How edits to a nanobody changed its predicted grip on a DUF3997 domain protein

Target, a DUF3997 domain-containing protein from unclassified Cellvibrio (possibly one domain of it): MKRVLLLFFAFFLSGCDSGTEWRDGKYEVIWIDTPGLSLNLNVGDGASVERVPPNVVAVGGNSHYIVVKQSNIKSKEIAYFYLEKEKDNIYKNANEIMKGPLSEAKFIELSRRLGLPKFTKEFHY
Starting binder, a 114-residue nanobody: QVQLVESGGGLVQAGGSLRLSCAASGSISNIKMMGWYRQAPGKQRELVAAILKSGRILYADSVKGRFTLSRDNAKNTVYLQMNSLKPEDTAVYYCNVQLGGHYWGQGTQVTVSS

This is the structural model for those sequences.
Amino acid sequence: MKRVLLLFFAFFLSGCDSGTEWRDGKYEVIWIDTPGLSLNLNVGDGASVERVPPNVVAVGGNSHYIVVKQSNIKSKEIAYFYLEKEKDNIYKNANEIMKGPLSEAKFIELSRRLGLPKFTKEFHY
Amino acid sequence: QVQLVESGGGLVQAGGSLRLSCAASGSISNIKMMGWYRQAPGKQRELVAAILKSGRILYADSVKGRFTLSRDNAKNTVYLQMNSLKPEDTAVYYCNVQLGGHYWGQGTQVTVSS
Repeated sequence: MKRVLLLFFAFFLSGCDSGTEWRDGKYEVIWIDTPGLSLNLNVGDGASVERVPPNVVAVGGNSHYIVVKQSNIKSKEIAYFYLEKEKDNIYKNANEIMKGPLSEAKFIELSRRLGLPKFTKEFHY
Repeated sequence: QVQLVESGGGLVQAGGSLRLSCAASGSISNIKMMGWYRQAPGKQRELVAAILKSGRILYADSVKGRFTLSRDNAKNTVYLQMNSLKPEDTAVYYCNVQLGGHYWGQGTQVTVSS
């Protein structure tokens, strides 16, 4: 099936140094031509503020939460993050809003307790 | 394609001031946002101040009233005037430019002693 090829081809067709790979309201996962996808908060006029640095490998969202799975660019260690949408805005910083880095075990525990959303988009490098 | 040159960090006593500068060069037409992030040990990288293409300036609540961001359009340079510095301002400060994605400087250390 050629659908995977179309996704990669479309991503590079414009020759852009960036693109949006996923969106949930003002939250965007952005690709750049230097390594990595990052989670960002849109602040208007095409500008965005970083919430989770590269490399984001999976994300999901519901009405209350965003969840992020991140792989360290060098070590490939996996870390998990979440945020509560209602507590976030363009004036808050990542340290006030982002919970993480979390181990997988801790993330699973918190996911059950808080009702965190499933990961609905995975990114492959 | 994008080069960022940072300067102005250092060691200062609490209550003191520092001025950071960052000059952008290379393929930098159509800058959407330019400014500063910081990262303290064990913390996530966070926005300090940024100026959008429209001229709108965003400040983190923790620095508002103490830090002032300004831009020299002719030099594609932003300046961060940091007054009334506190020990909690201690971090590596990174210049950031957004074209499509974000480009980062090498970072400059700011250390505020009590």

Numbering runs straight along each chain, not by an antibody scheme. Nothing here was measured at the bench: the structures and the binding outcomes are all computed.

The site is mostly target strand, running from V43 to E50, with loop and helix residues around it. In the starting model, binder K32 and M33 (CDR1) sat against target G46 and A47, and binder L52 and L58 (CDR2) covered A47 and V43. In CDR3, binder Q98 hydrogen-bonded to G46 and S48, H102 to N40 and S48, and Y103 to D33. The binder's framework added a salt bridge from R45 to target E50 and a hydrogen bond from E46 to target N95.

Step 1 paired two CDR3 edits, Q to N at position 98 and H to S at position 102. The pair was predicted to leave the binder's hold on the target much looser than the incumbent's, so the starting design stayed. Q98 had touched A47 and bonded with G46 and S48, while H102 had bonded with N40 and S48. The variant's model never settled into a trustworthy placement, so it shows no replacement contacts. Both new side chains are smaller, which probably cost reach.

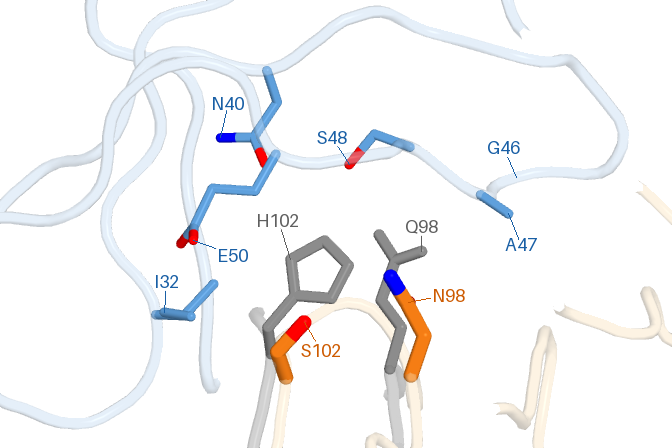
Q98N and H102S on the binder, old side chains gray and new ones orange, beside target residues N40, G46, A47 and S48 in blue. These views use one predicted model apiece and draw its polar contacts as dashes; the text goes by what most predictions agree on, which may be fewer bonds.

Step 2 combined K to S at position 53 (CDR2) with G to L at position 101 (CDR3). Annotation for the pair: strongly affinity-enhancing, as predicted, and it became the incumbent. K53 had no steady partner, and S53 only grazed target D45. G101 had brushed I30 and I32, whereas L101 lay against W31, a greasy surface that plausibly suits leucine. H102 also gained backbone hydrogen bonds with W31 and D33, though Q98 lost its bond to G46. The edits weren't separated, so neither gets sole credit.

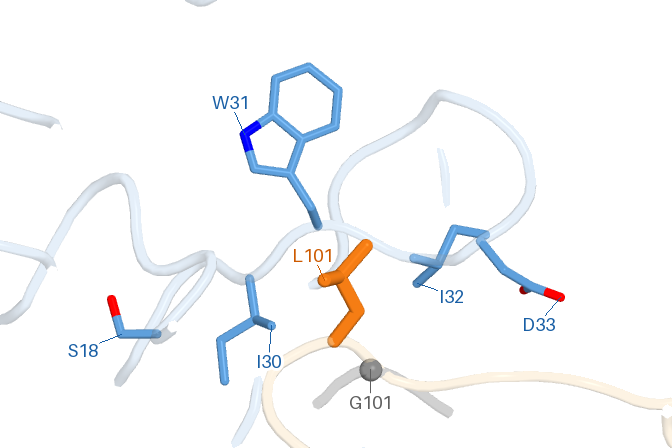
G101L on the binder, near target residues I30, W31, I32 and D33.

Step 3 made R to L at position 56 (CDR2) and G to R at position 100 (CDR3). For this variant, predicted affinity rose relative to the incumbent, a plain gain, and both edits were carried forward. R56 gave up a hydrogen bond to target Y91, and L56 found no steady contact. R100 settled against S18, where glycine had only skimmed the loop, and Q98 regained its bond to G46. The longer side chain at 100 may have outweighed the loss at 56, but the pair can't prove it.

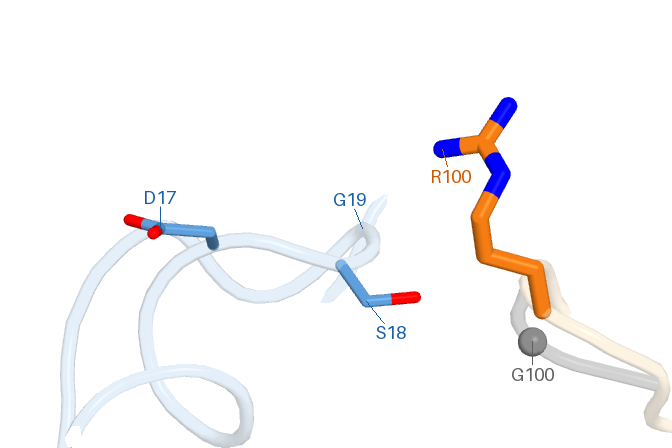
G100R on the binder, near target residues D17, S18 and G19.

Step 4 changed CDR1 twice, K to Y at position 32 and M to R at position 33. The model predicted a much looser hold than the incumbent's, and both edits were dropped. K32 had rested on target G46 and M33 on A47. No reliable placement came out for the variant, so its new contacts can't be read. One likely problem is the charge that R33 would bring to a spot where methionine met a small nonpolar residue.

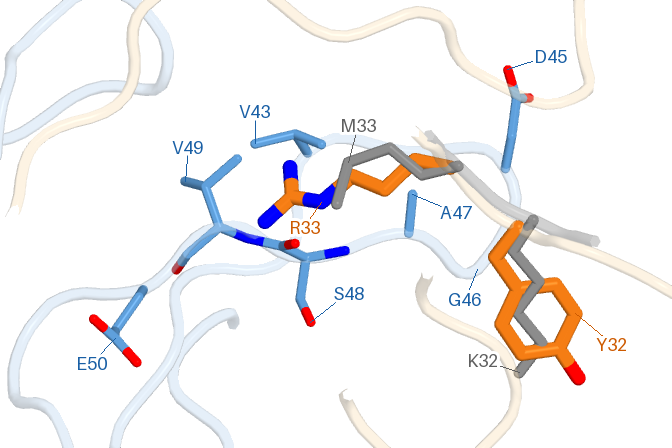
M33R and K32Y on the binder, with the variant laid onto the earlier design's pose, near target residues G46, A47 and V49.

Step 5 put L to N at position 52 (CDR2) together with Y to W at position 103 (CDR3). Annotation: strongly affinity-reducing by prediction, so the incumbent held. L52 had covered target V43 and A47, but N52 merely skimmed G44, D45 and A47. W103 still touched D33, as tyrosine had. The whole pose shifted, and H102 lost its contact with I30 and its backbone bond with W31. Polar asparagine was probably a poor stand-in for leucine here.

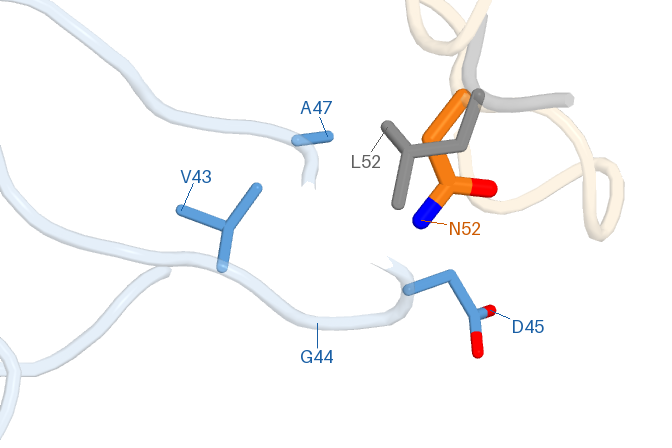
L52N on the binder, near target residues V43, G44, D45 and A47.

Step 6 tried L to D at position 52 and Y to H at position 103. Predicted affinity fell far below the incumbent's, and neither edit was kept. The contacts at stake were the same: L52 on target V43 and A47, and Y103 on D33. This time the variant had no dependable pose at all. An acidic side chain at 52 would sit in a nonpolar patch with target D45 close by, so like charges may have contributed.

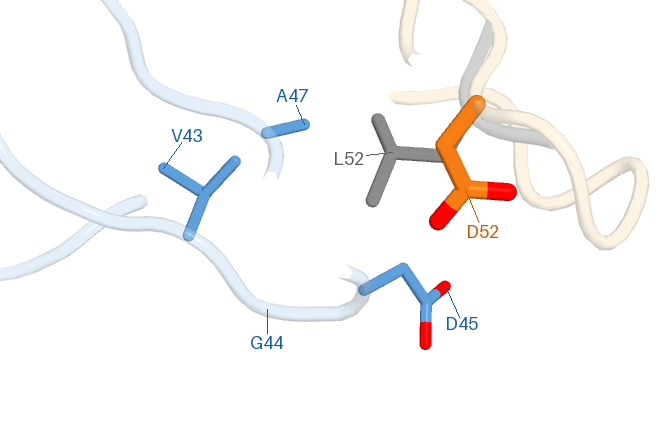
L52D on the binder, with the variant laid onto the earlier design's pose, near target residues V43, D45 and A47.

Step 7 went to CDR3 with L to N at position 101 and H to L at position 102. The pair left the modelled hold much looser, and the incumbent stayed. L101 had lain against target W31, while N101 held nothing steadily. H102 had touched I30, bonded with S48, and made backbone bonds with W31 and D33. L102 kept none of these and leaned on I32 instead. Leucine's side chain can't hydrogen-bond, which fits the loss at S48.

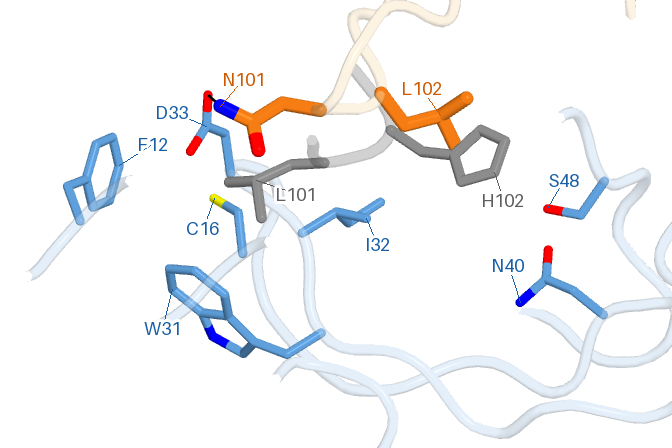
H102L and L101N on the binder, near target residues W31, I32, D33 and S48.

Step 8 repeated L to N at position 101, now with Y to L at position 103. Annotation: strongly affinity-reducing, again a prediction, and the edits were discarded. N101 moved from target W31 to I32, and L103 just brushed D33, where tyrosine had made fuller contact. L58 gained I90, but Q98 lost its bond to G46 and H102 its backbone bond with W31. Replacing leucine with a smaller, polar side chain beside W31 probably hurt.

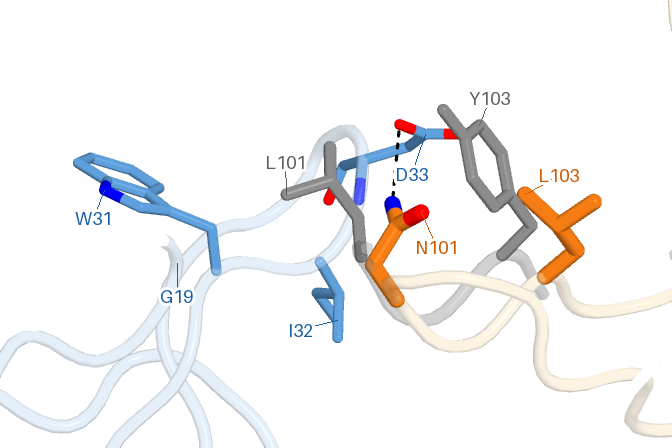
L101N and Y103L on the binder, near target residues W31, I32 and D33.

Step 9 made H to Y at position 102 and Y to W at position 103. For this variant, predicted affinity dropped a long way, leaving the incumbent in place. Y102 kept the hydrogen bond to target S48 and touched both I30 and I32, yet the backbone bonds with W31 and D33 vanished. W103 only skimmed D33, and Q98 lost its bonds to G46 and S48. The bulkier side chains may have pushed the loop out of register.

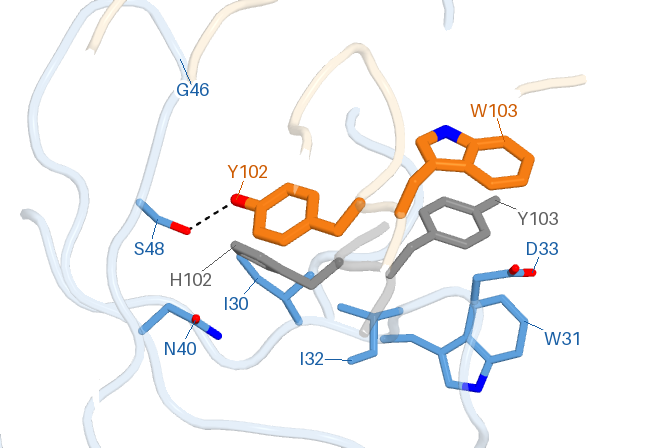
H102Y and Y103W on the binder, near target residues I30, W31, D33 and S48.

Step 10 combined Q to F at position 98 with H to I at position 102. The computed hold was much looser than the incumbent's, and the edits went no further. Q98 had reached target G46, A47 and S48, and H102 had bonded with S48. The model found no believable placement for the variant. Neither new side chain can hydrogen-bond, a likely handicap at this polar spot.

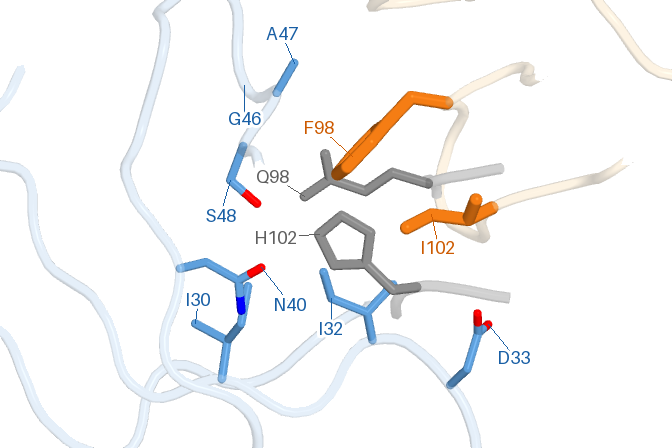
Q98F and H102I on the binder, near target residues I30, G46, A47 and S48.

Step 11 paired L to V at position 58 (CDR2) with L to S at position 101 (CDR3). Annotation: strongly affinity-reducing, as modelled, so the incumbent carried on. L58 had covered target V43 and Y91, and L101 had covered W31. No trustworthy pose emerged. Both replacements are smaller, so lost nonpolar cover is a reasonable guess for the pair.

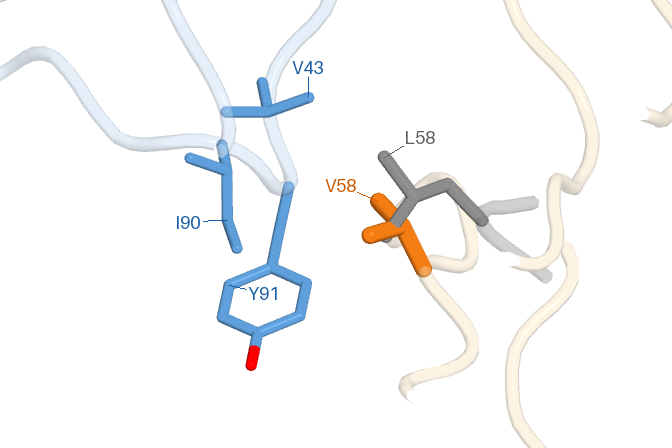
L58V on the binder, near target residues V43, I90 and Y91.

Step 12 tried S to H at position 54 (CDR2) and R to T at position 100 (CDR3). Predicted affinity fell, plainly but less steeply than in the other failures so far, and the incumbent was retained. S54 had hydrogen-bonded to target D45, which H54 only grazed. T100 still touched S18, as arginine had. M33 picked up V49, while H102 lost its backbone bond with W31. The missing D45 bond is one plausible cost.

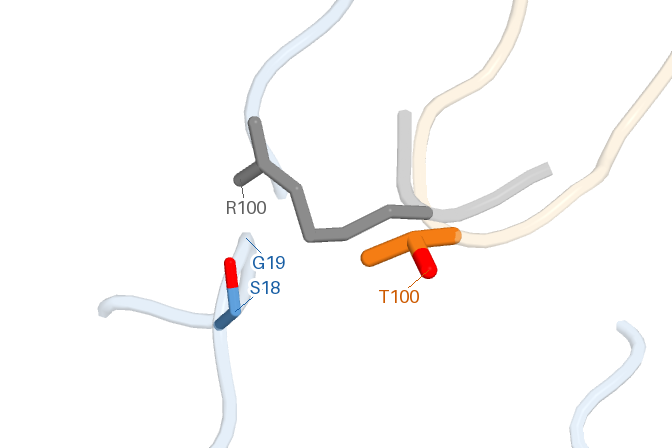
R100T on the binder, near target residues S18 and G19.

Step 13 made L to I at position 58 and H to F at position 102. The pair was predicted to loosen the hold greatly, and it was set aside. I58 kept target V43 and Y91 and even added I90. F102 touched I30 and I32 but lost the S48 hydrogen bond and the backbone bonds with W31 and D33. The pose shifted, and L52 came away from V43 and A47. Phenylalanine's inability to hydrogen-bond through its side chain probably mattered.

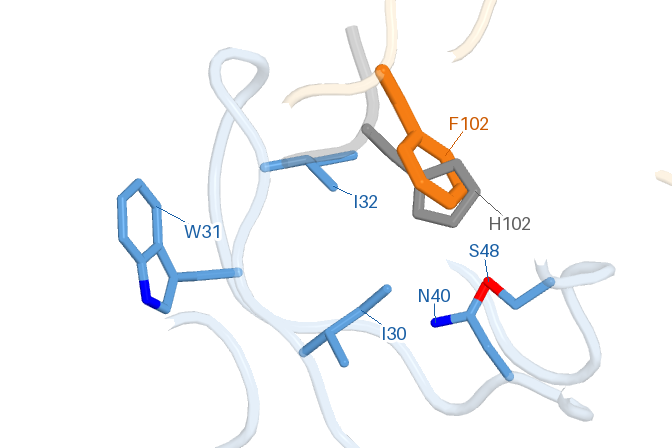
H102F on the binder, near target residues I30, W31, I32 and S48.

Step 14 changed R to Q at position 100 and Y to K at position 103. Annotation: strongly affinity-reducing by prediction, with no change of incumbent. Q100 only brushed target D17 and S18. K103 did stay against D33, an oppositely charged residue, but that wasn't enough. Q98 lost its bond to S48, and H102 lost I30 and its backbone bond with W31. Glutamine's shorter, uncharged side chain may explain the weaker contact at 100.

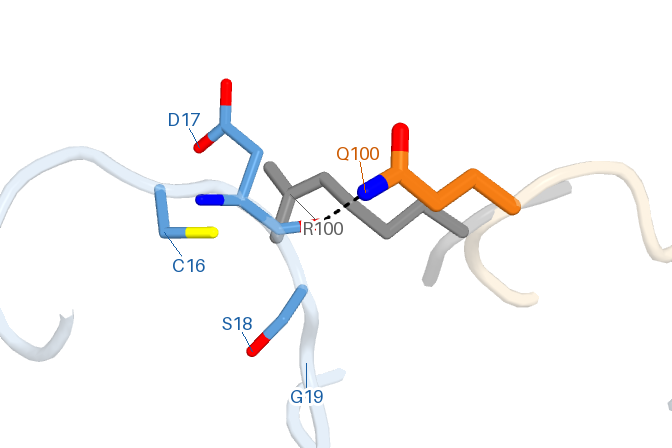
R100Q on the binder, near target residues D17, S18 and G19.

Step 15 put K to R at position 32 with L to E at position 52. For this variant, predicted affinity sank well below the incumbent's, and both edits were rejected. K32 had rested on target G46, and L52 on V43 and A47. The variant gave no reliable pose. K to R keeps the positive charge, whereas E52 would bring a negative one close to D45, a possible source of trouble.

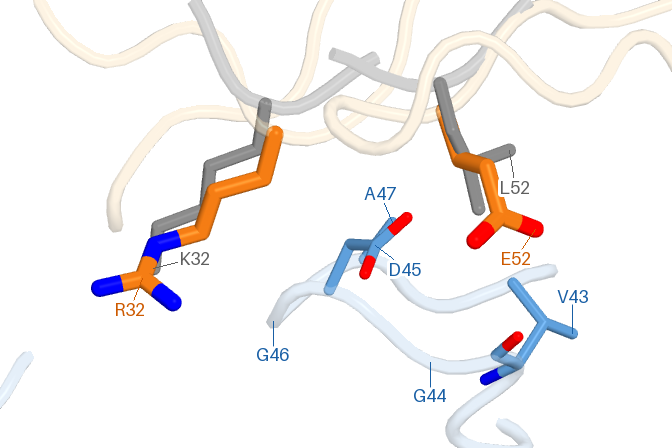
K32R and L52E on the binder, with the variant laid onto the earlier design's pose, near target residues V43, D45, G46 and A47.

Step 16 combined M to I at position 33 with L to V at position 58. The modelled hold came out much looser, so the incumbent was unchanged. M33 had touched target A47, and L58 had covered V43 and Y91. Both swaps stay nonpolar, yet the model couldn't place the variant dependably. The contacts don't say why; altered side-chain shape is only a guess.

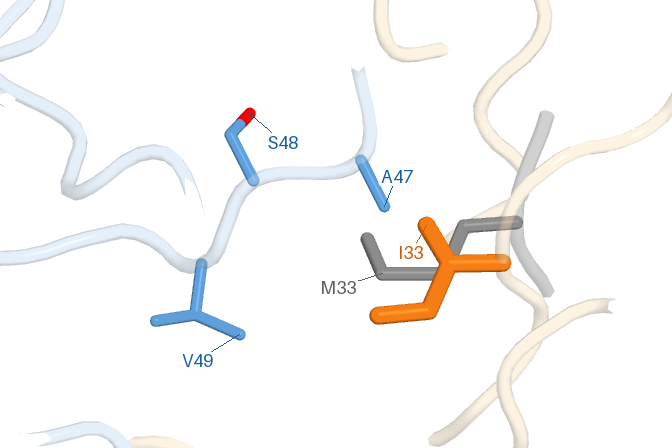
M33I on the binder, near target residues A47, S48 and V49.

Step 17 made L to T at position 52 and L to R at position 101. Annotation: affinity-enhancing, a plain predicted gain, and this pair became the incumbent. T52 let go of target V43 but held A47. R101 kept W31, added I32, and formed a side-chain hydrogen bond to the I32 backbone. That extra polar link, which leucine can't make, is a likely contributor, though the two edits weren't tested apart.

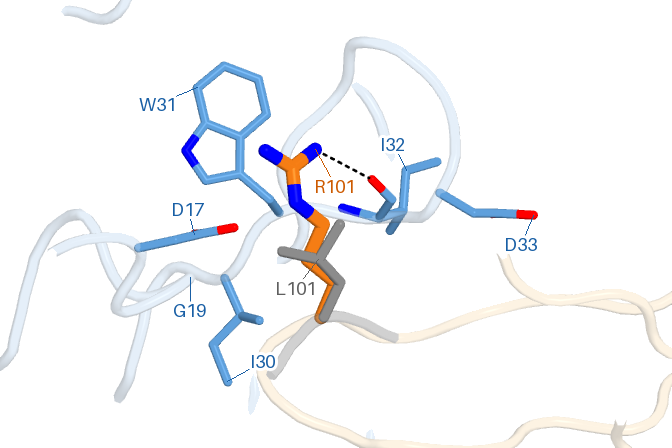
L101R on the binder, near target residues I30, W31, I32 and D33.

Step 18 tried L to I at position 58 and R back to L at position 101. Predicted affinity fell far below the incumbent's, and the edits weren't adopted. I58 held the same target residues as leucine: V43, I90 and Y91. L101 kept W31 and I32 but lost the hydrogen bond to the I32 backbone. That loss fits the direction, but the contacts don't fully account for so large a drop, especially as a like-charge approach between binder D61 and target E96 also went away.

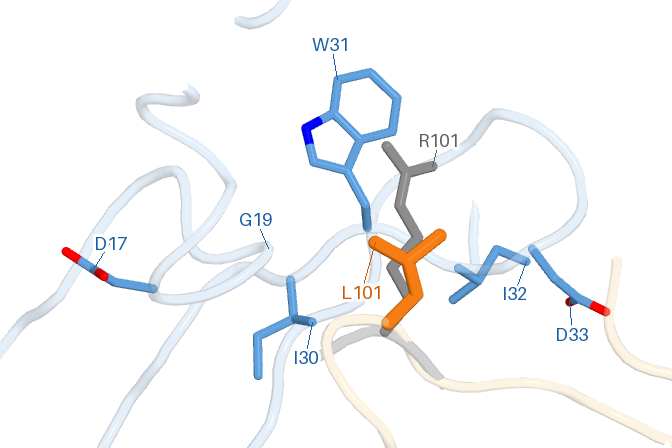
R101L on the binder, near target residues W31, I32 and D33.

The best design overall was therefore the one from step 17, predicted to bind far more strongly than the start. It carries L52T, K53S, R56L, G100R and G101R.

Final binder: QVQLVESGGGLVQAGGSLRLSCAASGSISNIKMMGWYRQAPGKQRELVAAITSSGLILYADSVKGRFTLSRDNAKNTVYLQMNSLKPEDTAVYYCNVQLRRHYWGQGTQVTVSS

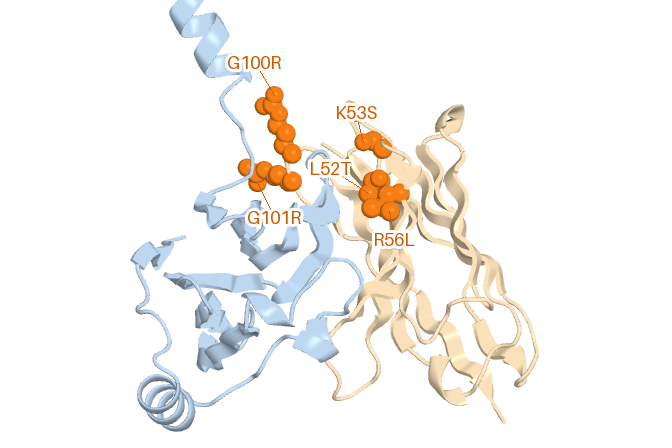
The whole final complex, with the target in pale blue, the binder in pale orange, and side chains that differ from the start as orange spheres.

So what does this target seem to want? The predictions favor a CDR3 that runs along target I30 to D33 while also reaching G46 and S48. Position 101 wants a long side chain that can cover W31, ideally arginine, which can also bond to the I32 backbone; asparagine and serine both appeared in losing pairs. At 98, keep glutamine for G46, A47 and S48. At 102, keep histidine: serine, leucine, tyrosine, isoleucine and phenylalanine all came with large predicted losses. Y103 likewise beat every pair that replaced it. Arginine at 100 looks useful against S18, with threonine and glutamine both in weaker variants.

In CDR2, position 52 should keep touching A47. Threonine managed that in a winning pair, while asparagine, aspartate and glutamate sat in losing ones, so avoid acids near D45. Leucine at 58 is the safe choice over valine or isoleucine, and serine at 54 can bond with D45. In CDR1, K32 and M33 are best left alone on this evidence. R45, E46, Y37 and L47 hold target E50, N95 and N93 from the framework, but they were never varied, so their importance is inferred from contacts only. D61 near target E96 remains a possible like-charge weakness, also untested.

Nearly every step changed two contacting positions at once, so treat these as preferences for the pairs tried, not proven single-residue rules.